# Antibody loops at a helix-turn-helix surface

An exposed tryptophan, set on a helix among charged and polar neighbours, marks this site on a DNA-binding helix-turn-helix protein from Bacteroidales. The binder is an antibody Fv. All structures and binding effects described here are computed, not measured.

Target sequence: MFIFAHTINKQMEQMTKKNCQNRIRVVLADKQITNRWLADQMGVTDMTVSRWKTNKIQPSMSQFVEIARLLQVDIKDLLEVDFNKNGVFSTNNN

Starting design: VH: QVQLVQSGAEVKKPGASVKVSCKAFGYLATYGLMHWVRQAPGQGLEWVGWIHLNSGKTNYAQKFQGRVTMTRDTSISTAYMELSRLRSDDTAVYYCARAGLFHLGLAIWGQGTMVTVSS VL: DIQMTQSPSSVSASVGDRVTIACRASESISNDLNWYQQRPGKAPQLLIYAASKLQSGVPSRFSGSGSGTDFTLTINSLQPEDFATYYCQQYDSYPYTFGGGTKLEIK

A model of the two together, with the target as the first chain:
Amino acid sequence: MFIFAHTINKQMEQMTKKNCQNRIRVVLADKQITNRWLADQMGVTDMTVSRWKTNKIQPSMSQFVEIARLLQVDIKDLLEVDFNKNGVFSTNNN
Amino acid sequence: QVQLVQSGAEVKKPGASVKVSCKAFGYLATYGLMHWVRQAPGQGLEWVGWIHLNSGKTNYAQKFQGRVTMTRDTSISTAYMELSRLRSDDTAVYYCARAGLFHLGLAIWGQGTMVTVSS
Amino acid sequence: DIQMTQSPSSVSASVGDRVTIACRASESISNDLNWYQQRPGKAPQLLIYAASKLQSGVPSRFSGSGSGTDFTLTINSLQPEDFATYYCQQYDSYPYTFGGGTKLEIK
């Protein structure tokens, strides 16, 4: 029982991590918007924006909404979801 | 496209407090940074600080630390700047301002609020 | 704090003249410099951002140049509405700081 539950949790964690990608880098590049502008508008550091862009950390859900408004995109444009890689689409990651 | 409308002129005595409001209209009215800048009569411009409208996080110039408090009410798209323990050299026009889209120039300014501190 | 020094503090000029205003930062601010125009009794208006980029709606007779510590605002073919006070402002680091202003007066 413990071995089976541990294996399932590990697989779910891997699927969650794989599906948890943002497209902030792509949207900023497309609109030619600097890290600095977004950082100042979000009240965060340039380092925080850089780490968002490389998916080393993720914005909170409220920050995703704010970024979408500031960049004038739908929030779905900030998300990259790979349904085929894991067989299960996990929107609960965010 | 964003418009900023400030509260009316104030006359205060030394030691009092003043609270200036800045109501935003338009796209991004409750997002981004609201800056406050003051100008004493016949003098230049001086940055007071900013408030991040969504989170309420603030950043104040050191000169104003301990006397300024910036707040906002997102339900009415309004930012506030309160300055306490007023003295005569706080007499100034107080502006709210914000950046334009995709650059950091302060493209959008309120009309200013004259605060006069006199005994 | 980054000190911003403008020169001259005032200038007299005639309509049609070319005017140059200098702004110097106490340390490098790369191109993180804005220019504002302020008419008497009015709020400042943004003219130039990022040292050289023209704000939307600003006439092309205004131009900005420079990087690092030395910056210039140039007004070609001065118009009656250009008689105002001009401020530079750095945004490289907090606190944001402004130059002392340059008052442009009609000769």

Antibody residues are labelled heavy or light and numbered sequentially along each chain; unlabelled residues belong to the target. Each variant is made from and compared with the working design, the best so far.

## Around target W37, D40 and Q41

Q: Light Y96, in CDR-L3, hydrogen-bonds to D40. What does light Y96→L do?

A: The variant underperforms in silico, and no reliable binding arrangement emerges. Leucine has neither the hydroxyl nor the reach of tyrosine, so losing the polar contact is a likely cause.

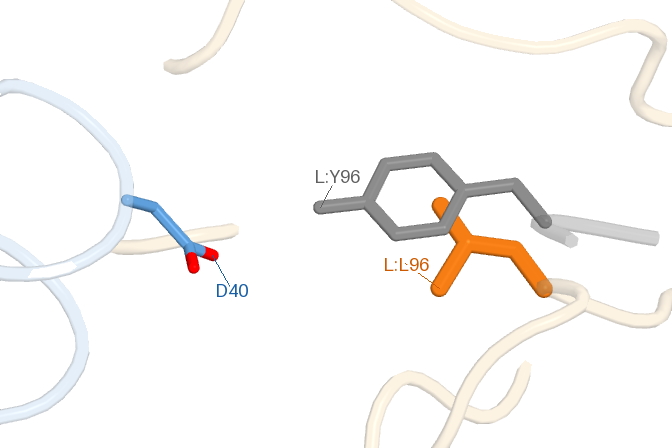
Light Y96→L beside target D40, with the old side chain gray, the new one orange and the target blue. These views use one predicted model apiece and draw its polar contacts as dashes; a bond that most other predictions lack is treated as absent in the text.

Q: Heavy G32, in CDR-H1, only grazes Q41, E66 and L70. How does heavy G32→Q fare?

A: It underperforms badly in silico, leaving the antibody's placement uncertain. Glycine may let the loop approach the helices closely, or adopt a backbone shape that other residues resist.

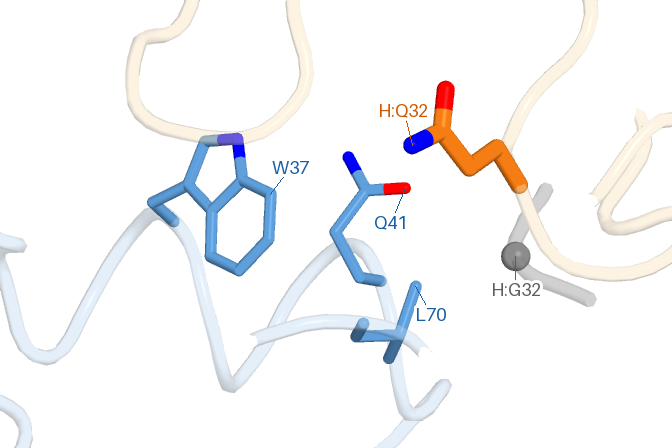
Heavy G32→Q with target W37, Q41 and L70.

Q: Heavy H103, in CDR-H3, hydrogen-bonds to W37 through its backbone. What follows from heavy H103→W?

A: The variant underperforms by a wide margin in silico and yields no trustworthy complex. A backbone bond can survive a new side chain in principle, but the bulky indole may displace the loop that presents it.

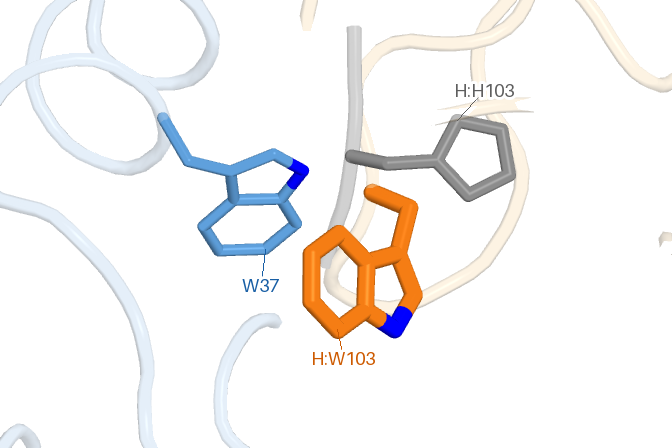
Heavy H103→W next to target W37.

Q: Heavy L104 rests against R36, W37 and D40. What about heavy L104→H?

A: In silico, it underperforms. Its contacts cannot be assigned with confidence, but a polar ring probably fits less well than leucine against the tryptophan and the arginine's hydrocarbon stem.

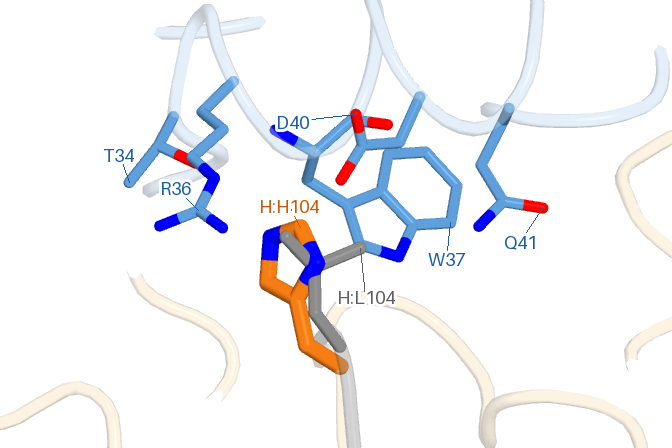
Heavy L104→H among target R36, W37 and D40.

Q: Heavy F102 lies against I33 and W37. How does heavy F102→N compare?

A: This replacement underperforms in silico, with no dependable pose. Small, polar asparagine presumably cannot cover these hydrophobic side chains as a phenyl ring does.

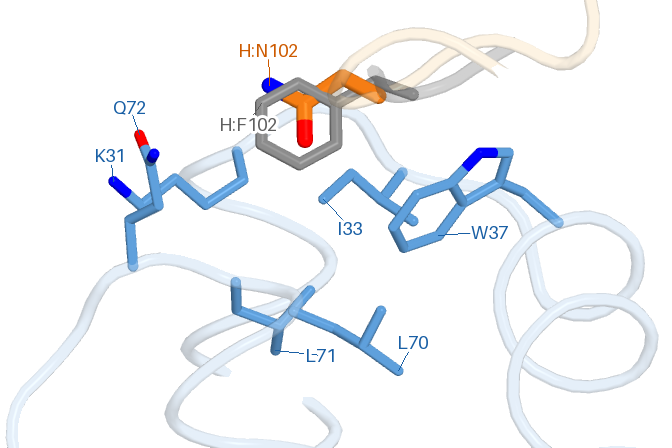
Heavy F102→N with target I33, W37, L71 and Q72.

## CDR-H1 and the helices it faces

Q: Heavy L33 sits against the acidic D40. What is the effect of heavy L33→R?

A: The variant performs about level in silico and is not kept. The arginine still touches D40 and adds a salt bridge to it. Elsewhere, heavy R98 gains a hydrogen bond to Q41, heavy L101 meets W37, and light Y91 meets R36. The cost of stripping water from charged groups may cancel these gains.

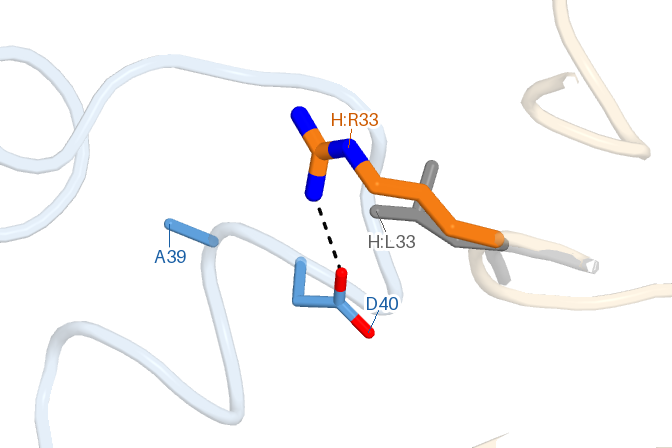
Heavy L33→R near target A39 and D40, with the old binder laid onto the new pose.

Q: Heavy Y27 touches R69 and Q72 and hydrogen-bonds to the R69 backbone, heavy L28 contacts L70, and the heavy H103 backbone bonds to W37. What comes of heavy Y27→P/L28→I/H103→L?

A: Together they underperform severely in silico, and the complex is left undefined. Proline and a branched neighbour could distort CDR-H1, or CDR-H3 could shift, but no single replacement can be blamed.

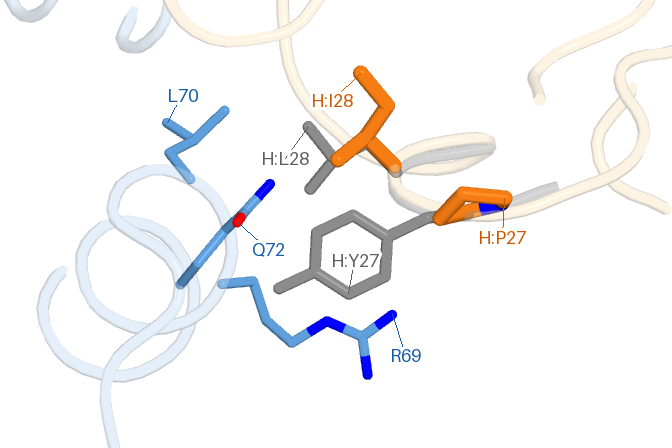
Heavy Y27→P/L28→I near target R69, L70 and Q72, with the variant laid onto the earlier pose.

Q: What if the contact with L70 is altered alone, by heavy L28→V?

A: The variant underperforms in silico. Valine makes no lasting target contact, and heavy Y27 loses both its bond to the R69 backbone and its contact with Q72. The shorter, branched side chain seems to unsettle this stretch of loop.

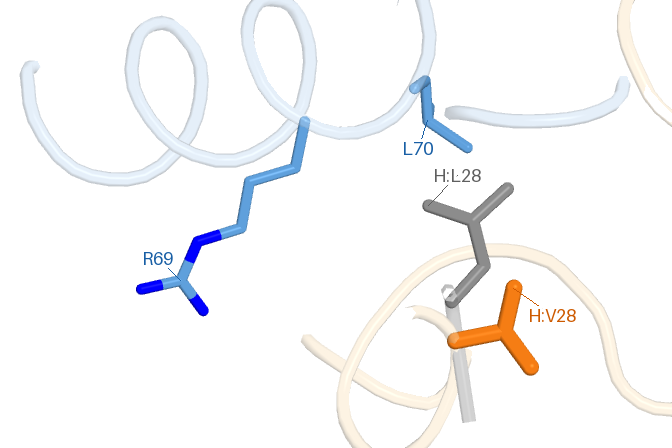
Heavy L28→V facing target R69 and L70.

Q: Heavy Y31 leans on E66 and R69. How does heavy Y31→K do?

A: It underperforms sharply in silico, without a credible binding mode. Lysine could pair with E66, but it gives up a broad aromatic surface and may be repelled by R69.

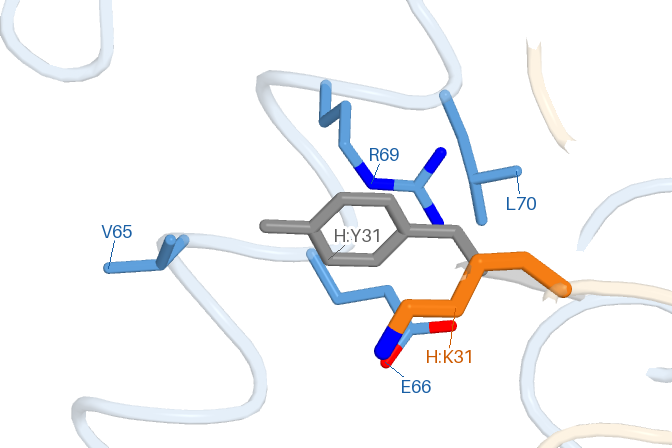
Heavy Y31→K with target E66, R69 and L70.

Q: Heavy G32 skims Q41, E66 and L70. What does heavy G32→S bring?

A: Serine underperforms heavily in silico, and no settled pose appears. That so small a residue fares like glutamine suggests a need for glycine itself, for either its size or its backbone freedom.

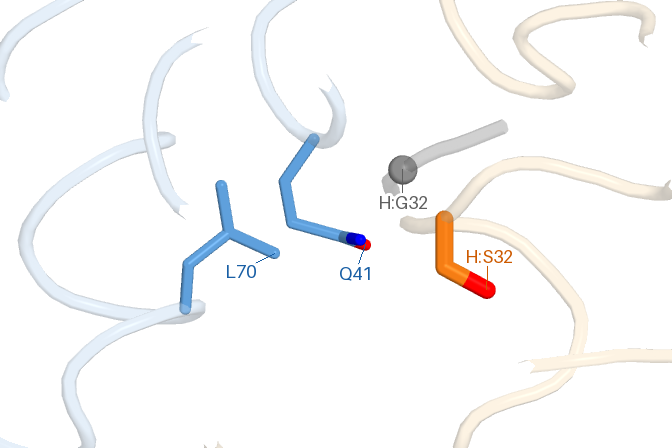
Heavy G32→S beside target Q41 and L70.

## The flanks at target R36 and G43

Q: Light D92 hydrogen-bonds through its backbone to R36. What happens with light D92→R?

A: The variant outperforms the starting design in silico and becomes the working design. The new arginine only brushes R36. The contacts do not explain the gain, especially with a positive charge now near another.

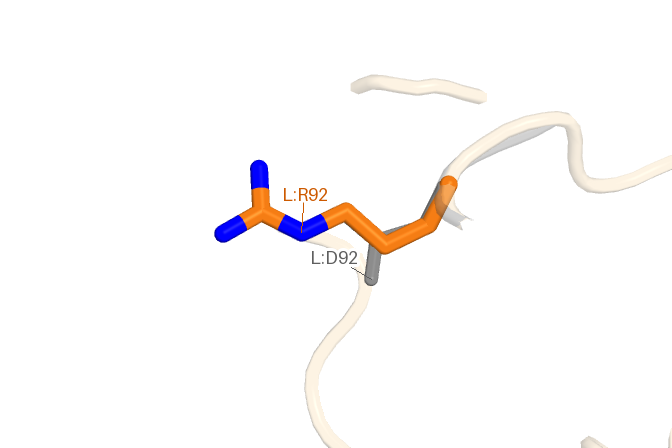
Light D92→R, with the old binder laid onto the new pose and no target residue near enough to draw.

Q: Heavy S55, in CDR-H2, has no consistent target contact. How does heavy S55→N fare?

A: It outperforms in silico and is carried forward with light R92. Asparagine lightly touches G43, while heavy L28 loses its contact with L70. Extra reach toward the target loop may help, though so faint a contact is a weak explanation.

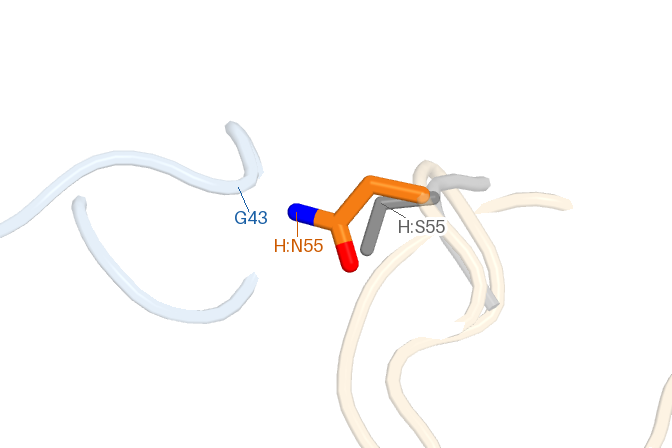
Heavy S55→N near target G43.

## Across the heavy-chain footprint

Q: In the working design, heavy G32 now grazes D40 and Q41. What does heavy G32→R do?

A: In silico it underperforms greatly, with no reliable placement. Nearby acidic residues apparently cannot make up for the loss of glycine, in keeping with the glutamine and serine variants.

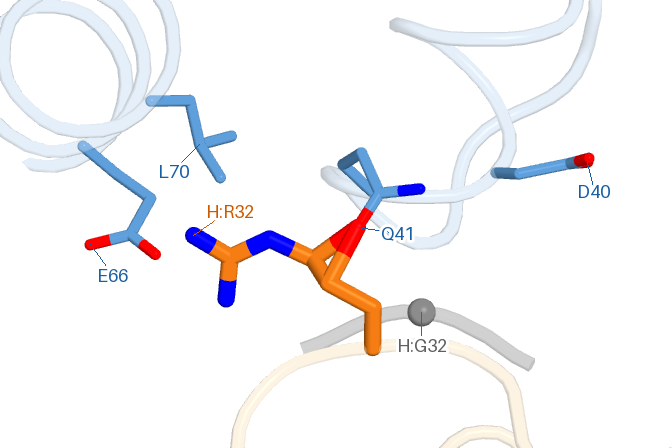
Heavy G32→R among target D40, Q41, E66 and L70.

Q: Heavy F102 now contacts I33, W37, L71 and Q72, heavy L104 touches R36 and W37, and light Y94 hydrogen-bonds to R36. What results from heavy F102→R/heavy L104→P/light Y94→N?

A: The combination underperforms in silico. Heavy R102 keeps I33 and gains backbone hydrogen bonding with T34, heavy P104 keeps only R36, and light N94 makes no stable contact. Heavy L28 picks up W37 and L70, while heavy R98 loses its bond to Q41. Poorer coverage of W37 by CDR-H3 is a plausible cause, but the effects cannot be separated.

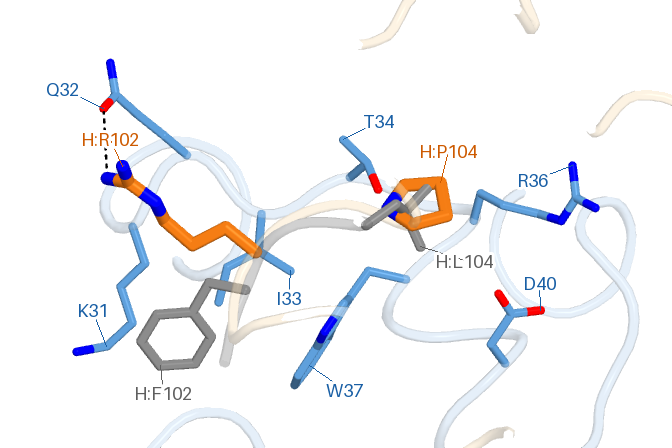
Heavy F102→R/L104→P with target I33, T34, R36 and W37.

Q: Heavy Y27 touches R69 and Q72 and bonds to the R69 backbone, heavy N54 bonds to the Q41 backbone, and heavy K57 has no regular partner. How does heavy Y27→F/N54→T/K57→N compare?

A: It outperforms in silico, and all three replacements join the working design. Heavy F27 lies against R69 and L70, while heavy T54 and heavy N57 make no persistent contact. Hydrophobic contact with L70 may outweigh the lost hydrogen bonds, although the gain could also come from the CDR-H2 changes.

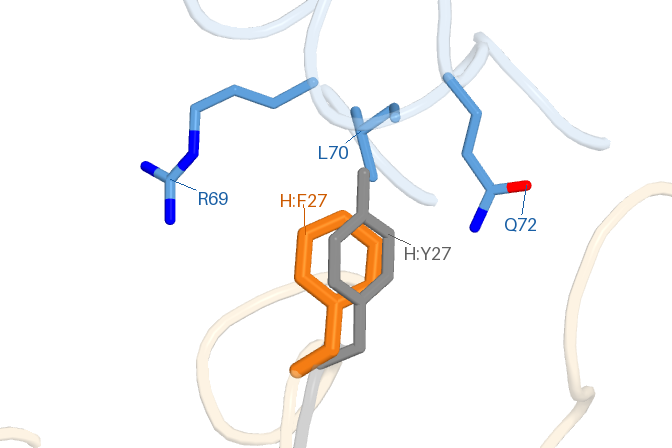
Heavy Y27→F beside target R69, L70 and Q72.

Q: Heavy F102 still nestles among I33, W37, L71 and Q72. What about heavy F102→D?

A: The variant underperforms by a large margin in silico. Aspartate retains only I33, heavy L101 leaves W37, and heavy R98 loses its bond to Q41. As the asparagine and arginine variants also suggest, this patch appears to prefer a large nonpolar group.

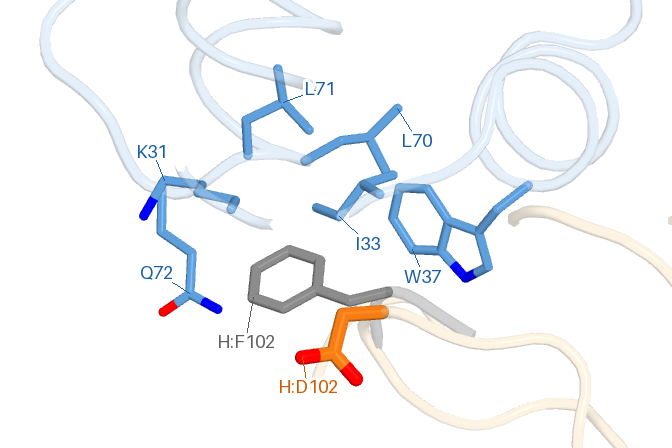
Heavy F102→D with target I33, W37, L71 and Q72.

Q: Heavy H52 rests on G43 and hydrogen-bonds to the backbones of D40 and G43. What does heavy H52→V change?

A: It underperforms steeply in silico, and no convincing complex forms. Valine's side chain cannot hydrogen-bond, which probably leaves the target backbone at this helix end without its partner.

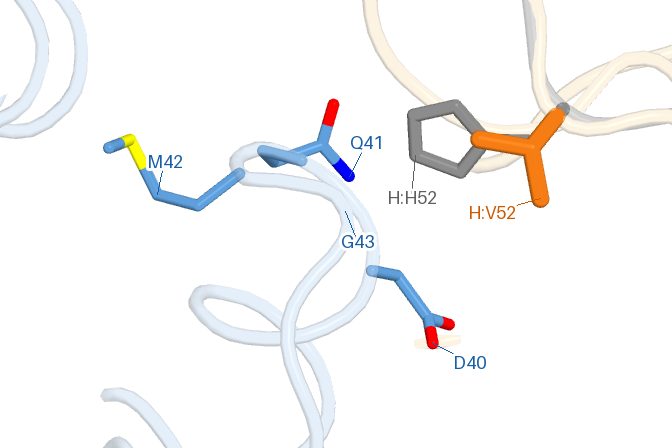
Heavy H52→V near target D40, Q41, M42 and G43, with the variant laid onto the earlier pose.

## The whole interface

The best design carries light D92→R and heavy Y27→F/N54→T/S55→N/K57→N. It far outperforms the starting design in silico, and its interface is predicted with confidence.

Final design: VH: QVQLVQSGAEVKKPGASVKVSCKAFGFLATYGLMHWVRQAPGQGLEWVGWIHLTNGNTNYAQKFQGRVTMTRDTSISTAYMELSRLRSDDTAVYYCARAGLFHLGLAIWGQGTMVTVSS VL: DIQMTQSPSSVSASVGDRVTIACRASESISNDLNWYQQRPGKAPQLLIYAASKLQSGVPSRFSGSGSGTDFTLTINSLQPEDFATYYCQQYRSYPYTFGGGTKLEIK

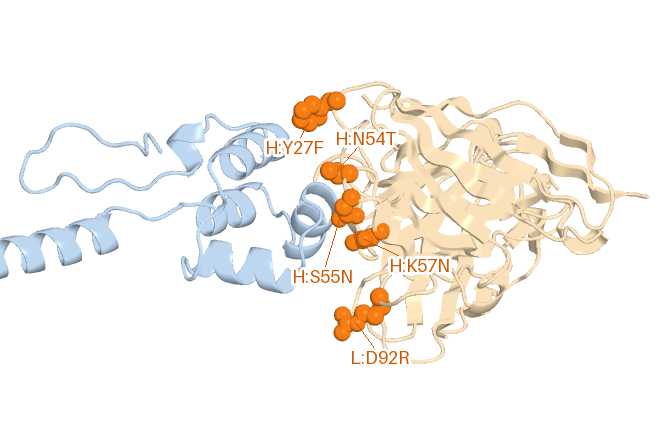
The final complex, with the target pale blue, the binder pale orange and side chains that differ from the start as orange spheres.

The predictions favor a hydrophobic CDR-H3 around W37. Heavy F102 covers the patch extending to I33 and L71, heavy L101 and heavy L104 add nonpolar contact, and the heavy G100 backbone supplies a hydrogen bond. On the helix bearing E66, R69 and L70, they favor aromatic rings at heavy 27 and 31, with leucine preferred over valine at heavy 28 and glycine kept at heavy 32.

Polar partners surround this modelled core. Heavy H52 bonds to the backbone at D40 and G43, heavy R98 to Q41, and light Y94, light Y96 and the light Y91 backbone to R36. Arginine at light 92 and asparagine at heavy 55 are favored despite little direct contact.

The predictions discourage any side chain at heavy 32, polar or charged residues at heavy 102, histidine at heavy 104, tryptophan at heavy 103 and lysine at heavy 31. They also disfavor trading the hydrogen-bonding rings at heavy 52 and light 96 for aliphatic side chains. The predicted gains come at the edges of the interface, with the core residues left in place.